Researcher: The target is a bacterial hemerythrin-like domain-containing protein: MTNNHKFVWNDSYSVKVPVLDEQHKKFFDIAKHISDLPDNRDYSSFRKSLILTIVELARYALNSLRYEEEFLIKHNCNECEEHCAFHDRFREKVKDLLKRACDEKEDIHKLSDEVSAFAENWITYHIAYVDKKCIDNMIIDKANNF

The starting design is a 70-residue minibinder: SLEDRILRELARLEAAGDEDAFFRFIEKVQQNPDVSLRLLYRVAMAFWDMFDSPAFFGDGDFRRRRRRRF

Backbone model:
């Protein structure tokens, strides 16, 4: 019920670049999938579903984060190296999560909570603040036309 | 066997480099109740390893330039 408020896109998240907004909307969908995973008695089925959602995060890193990195480099964003470092930490985290999801000793429900928190933090800090600040600075720089 | 068929398809997908087809395969493998967690992990890690390979990005070594960290 309340989860749909945390993972619902609205225009305040827009970076004013349609293709980047579409990539960010895809992440909101993934985050909602993670949040909506059913807590059921079939532990094996839950684990397999969580593994698939972590693979969706890997797919996002392959396609969307790479696109954003190329966009920022092409437009000479001053914060490009720091931004790419955030994306590298995302990739490292996803690899760690996948390895742990496949470890039978791992508490899969606690791991699911960790994956959900990771997605929420990515939205609230990286998408809502870091990406928006970087793109706004690029727009301001172009308007000043040095 | 099921495992043999899955491993053959995995090898084909790794050679083809088609990310969308690989992901759809993972969805099928994950949904099959006869697939062990060990086999699913092997398939998922192959997908991740393909993702990290410079040969699959097509734009040269873009990621190598960004991996210079300690």
């Amino acid at each position: 019920m309340t989860n749909n408020h945390k993972f619902v896109w609205n225009d305040s998240y827009s970076v004013k670049v349609p293709v980047l907004d579409e990539q960010h909307k895809k992440f909101f969908d993934i985050a909602k999938h993670i949040s909506d995973l059913p807590d059921n008695r079939d532990y094996s089925s839950f684990r397999k579903s969580l593994i698939l959602t972590i693979v969706e995060l890997a797919r996002y890193a392959l396609n969307s984060l790479r696109y954003e990195e190329e966009f920022l480099i092409k437009h000479n964003c001053n914060e490009c190296e720091e931004h790419c470092a955030f994306h590298d930490r995302f990739r490292e985290k996803v690899k760690d999560l996948l390895k742990r999801a496949c470890d039978e000793k791992e508490d899969i429900h606690k791991l699911s909570d960790e994956v959900s928190a990771f997605a929420e933090n990515w939205i609230t800090y990286h998408i809502a603040y870091v990406d928006k600040k970087c793109i706004d600075n690029m727009i301001i720089d172009k308007a000043n036309n040095f | 066997s099921l495992e043999d068929r899955i491993l053959r398809e995995l090898a084909r997908l790794e050679a083809a480099g088609d990310e969308d087809a690989f992901f759809r395969f993972i969805e099928k493998v994950q949904q099959n109740p006869d697939v062990s967690l060990r086999l699913l992990y092997r398939v998922a890690m192959a997908f991740w390893d393909m993702f990290d390979s410079p040969a699959f990005f097509g734009d040269g070594d873009f990621r190598r330039r960004r991996r210079r960290r300690f």

How does it sit?

Modeller: All structures and binding effects here are computed, not measured. The binder lies against the target's helices, mainly through its own second and third helices. Binder F23, F47, W48 and F51 cover a largely hydrophobic stretch including target V55, A58 and L62, while binder E19 and D20 form salt bridges with target R59.

Researcher: What does the loop replacement D59P do?

Modeller: It is predicted to be tolerated. Neither aspartate nor proline holds a lasting contact with the target, and the loop apparently accepts the stiffer backbone. The starting design remains the incumbent.

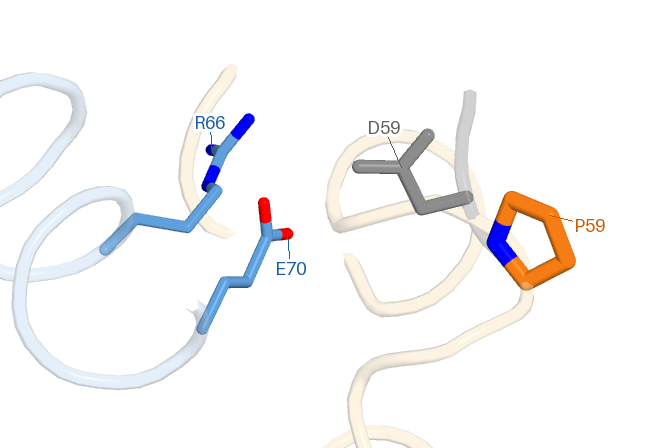
D59P near target R66 and E70, with the old side chain gray, the new one orange and target residues blue. In every panel, a dashed line is a polar contact in that particular model; the discussion ignores those that don't recur across predictions.

Researcher: And F51S with R66N, in the third and fourth helices?

Modeller: Predicted binding is reduced, and the candidate cannot be placed reliably. Binder F51 rests against target L62, while binder R66 only grazes target C84 and D88. Serine probably leaves that leucine uncovered, though either replacement could contribute.

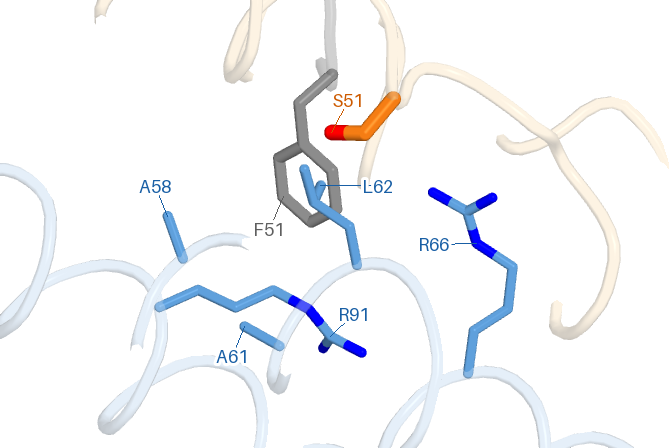
F51S with target A58, A61 and L62.

Researcher: How about L37N with F51W?

Modeller: The pair is predicted to be damaging, leaving the binding mode uncertain. Asparagine puts a polar amide where leucine meets target R47, and tryptophan may be too bulky beside target L62. Their effects cannot be separated.

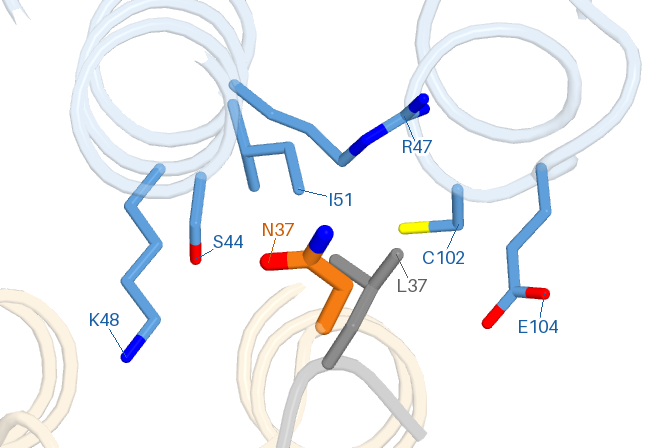
L37N with target R47, K48 and I51.

Researcher: What about A44Y, in the third helix?

Modeller: It reduces predicted binding. The alanine's methyl group sits against target L98, and with tyrosine no dependable arrangement emerges. There is probably too little room for a ring.

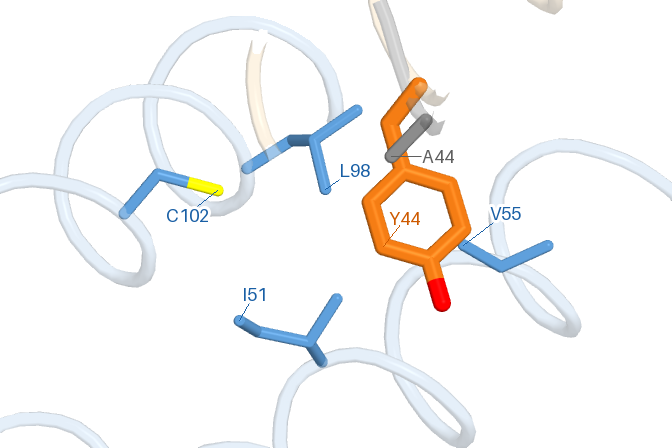
A44Y with target I51, V55 and L98.

Researcher: And F23I, in the second helix?

Modeller: This is predicted to be damaging. The phenylalanine spreads across target L52, V55, E56 and R59, whereas the isoleucine candidate finds no clear position. A broad, flat ring seems to matter beyond hydrophobicity alone.

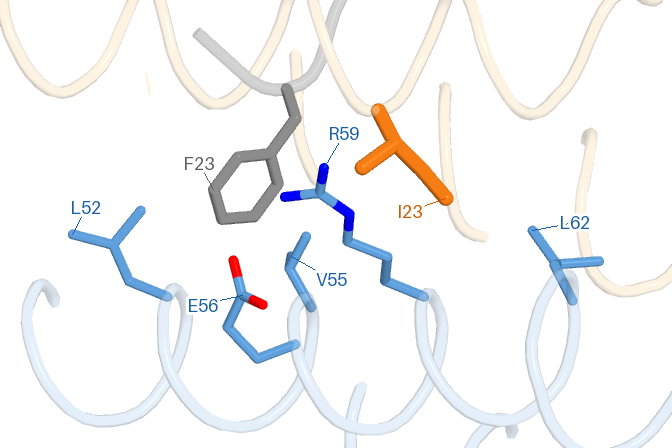
F23I with target L52, V55, E56 and R59.

Researcher: What happens with E19G and E27N?

Modeller: Predicted binding is reduced, and placement becomes doubtful. Glycine removes the salt bridge to target R59 and the contact with target L62, and may loosen the helix. Asparagine also shortens the side chain lying against target L52, so the cause is unresolved.

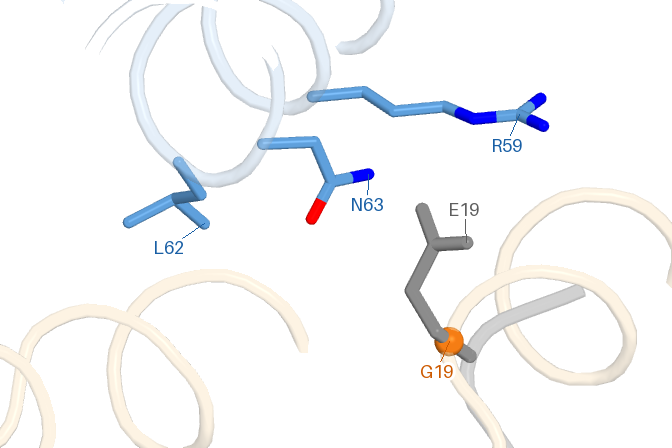
E19G with target R59, L62 and N63.

Researcher: And E19K with E27S?

Modeller: They are predicted to be damaging, with no trustworthy complex. Lysine would put a positive charge beside target R59, and serine has less reach toward target L52. The results suggest keeping the acid at binder position 19, but both candidates also alter position 27.

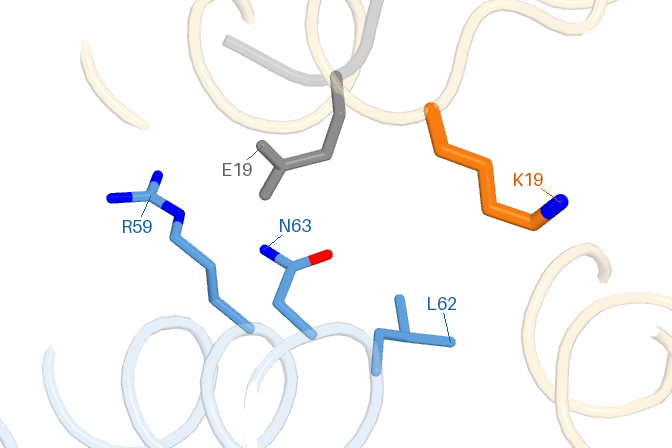
E19K with target R59, L62 and N63.

Researcher: How do Y41L and F51W fare?

Modeller: Predicted binding is greatly reduced, and the binder's position is unclear. The tyrosine lies against target K99 and C102, where branched leucine may fit poorly. F51W now appears in two unfavorable candidates, though never alone.

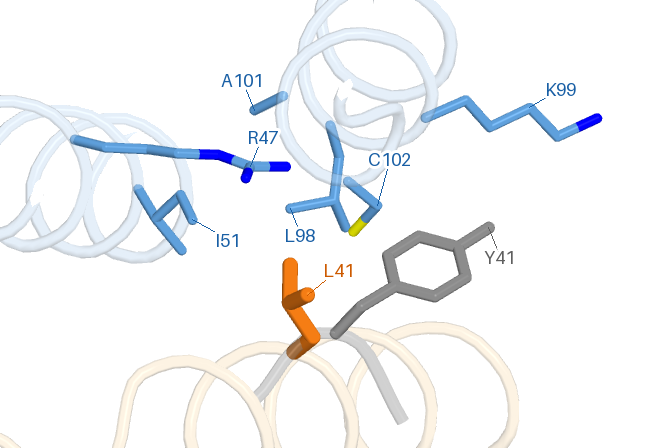
Y41L with target L98, K99 and C102.

Researcher: What about I6V with W48F?

Modeller: Predicted binding is essentially unchanged, so the incumbent stays. Binder position 6, in the first helix, stays off the interface. Phenylalanine keeps the tryptophan's contacts with target A58, V94 and K95 but loses R91, suggesting that a smaller aromatic ring suffices.

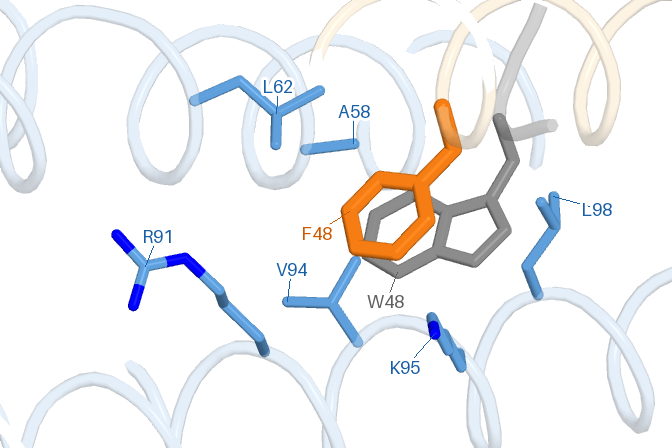
W48F with target A58, R91, V94 and K95.

Researcher: And L37A alone?

Modeller: It is predicted to be advantageous and becomes the incumbent. Alanine still touches target R47, and binder Q30 gains a hydrogen bond to target S49. Trimming the side chain may let this end settle more snugly.

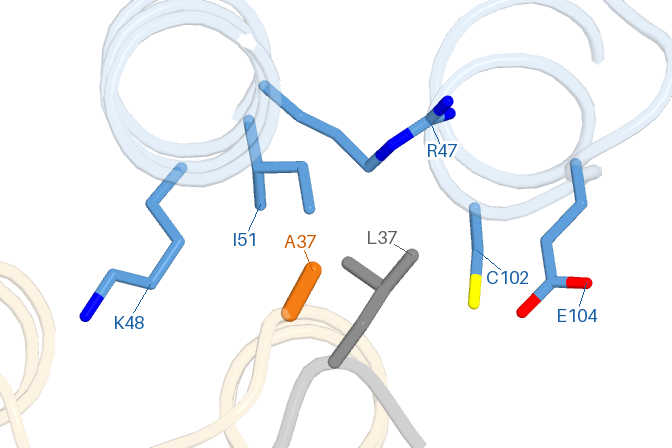
L37A with target R47, K48 and I51.

Researcher: What do Y41S and the loop replacement A55F do?

Modeller: Predicted binding is improved, and both are carried forward. Serine keeps target C102 but gives up L98 and K99. Binder M45 now reaches target C102, binder W48 trades target R91 for L98, and binder A44 leaves target L98. Binder position 55 makes no persistent contact either way. Repacking around the smaller serine is a plausible cause, but neither replacement is isolated.

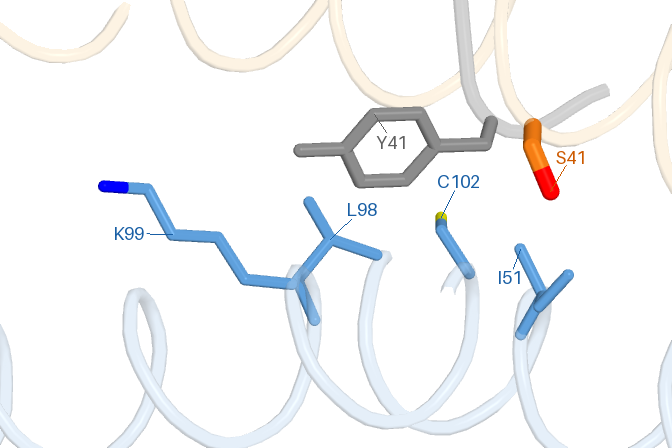
Y41S with target L98, K99 and C102.

Researcher: And P33D with A37S?

Modeller: They are predicted to be tolerated, leaving the incumbent in place. Binder loop position 33 only brushes target K48 either way. Serine adds a hydrogen bond to target R47 and touches K48, while binder R63 meets target C84. These additions bring no net gain, perhaps because exposed polar groups already bond well with water.

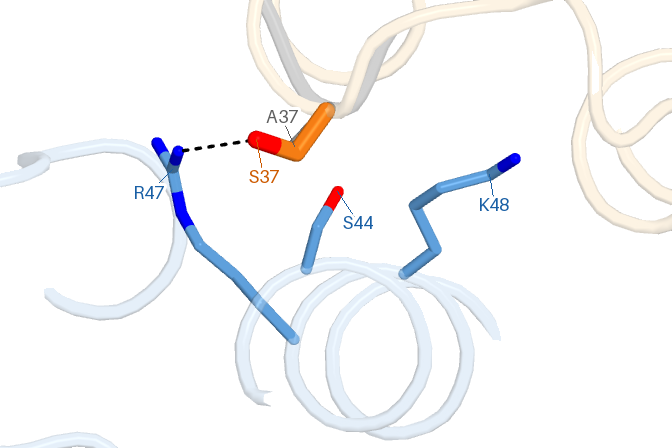
A37S with target S44, R47 and K48.

Researcher: How about F55Y with R65L?

Modeller: Predicted binding is unchanged, and neither is kept. These binder positions, in a loop and the fourth helix, have no sustained target contact before or after, which probably explains their tolerance.

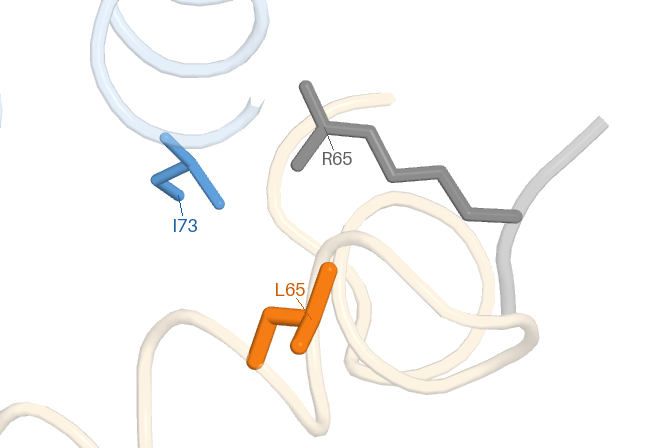
R65L with target I73, the old binder laid onto the new pose.

Researcher: And M45E with the loop replacement G60A?

Modeller: The pair is predicted to be severely damaging, with no credible placement. Methionine lies across target L98, K99 and C102, and glutamate would push a charge onto that largely nonpolar surface. Binder G60 is off the interface, but losing its flexibility could also matter.

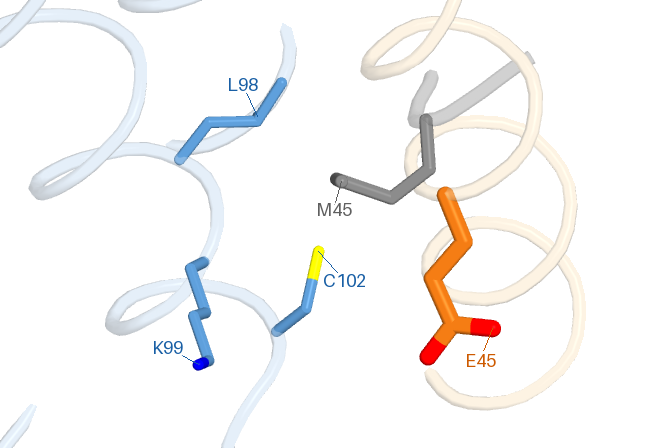
M45E with target L98, K99 and C102.

Researcher: What about V29W with R65Y?

Modeller: Predicted binding is sharply reduced, and the arrangement is unresolved. Binder V29 only skims target K48, and binder R65 has no regular partner, so the contacts do not explain this. Tryptophan might crowd the binder's own core, but tyrosine cannot be excluded.

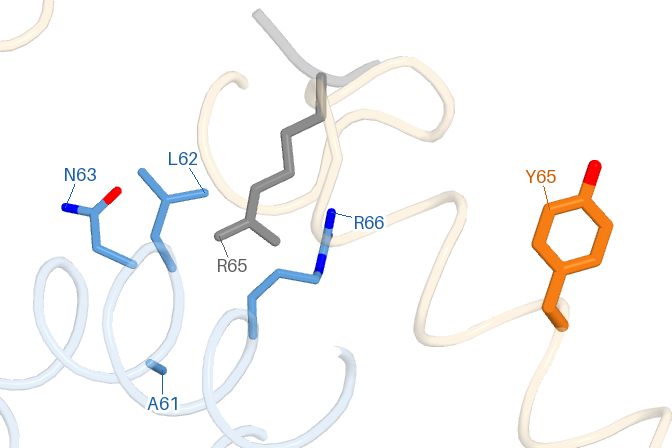
R65Y with target L62, N63 and R66, the variant laid onto the earlier design's pose.

Researcher: And E27Q with F47Y?

Modeller: They are predicted to be advantageous, giving a new incumbent. Glutamine has only a faint contact with target L52, and tyrosine keeps target V55 but loses R59. Thinner contacts do not account for the gain, and neither replacement can be credited alone.

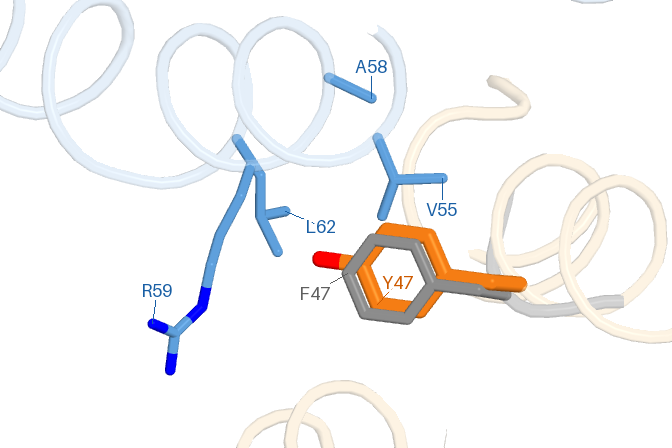
F47Y with target V55, A58 and R59.

Researcher: Which design is best overall?

Modeller: That candidate, carrying E27Q, L37A, Y41S, F47Y and A55F. Its interface is confidently modelled, and predicted binding is greatly improved over the start. Its sequence is: SLEDRILRELARLEAAGDEDAFFRFIQKVQQNPDVSARLLSRVAMAYWDMFDSPFFFGDGDFRRRRRRRF

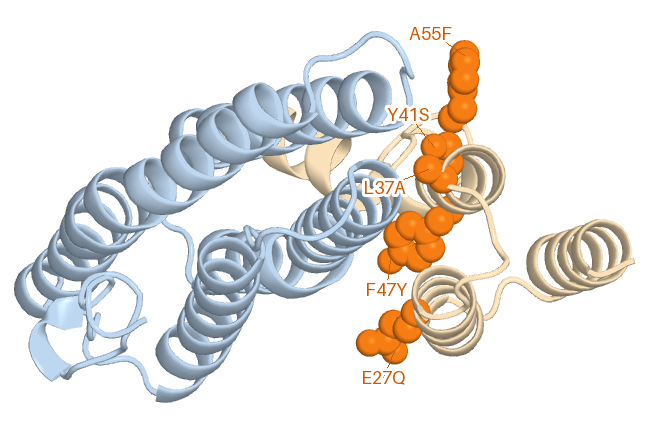
The final complex, target pale blue and binder pale orange, with side chains that differ from the start as orange spheres.

Researcher: What does this target want from a binder?

Modeller: The predictions favor an aromatic center: binder F23 and Y47 over target V55, F51 against target L62, and tryptophan or phenylalanine at 48 against target A58 and V94. Nonpolar M45 suits target L98 and C102, and acidic E19 and D20 complement target R59. Around the edges, binder Q30 hydrogen-bonds to target S49, binder R38 pairs with target E104, and binder R63 with target E69 and D88.

They also favor small side chains along one face of the third helix: alanine or serine at 37, alanine at 44, and probably serine at 41. They argue against a large ring at 44 or isoleucine at 23. Less certainly, since these come from paired replacements, they discourage losing the acid at 19, resizing 51, charging 45 or enlarging 29.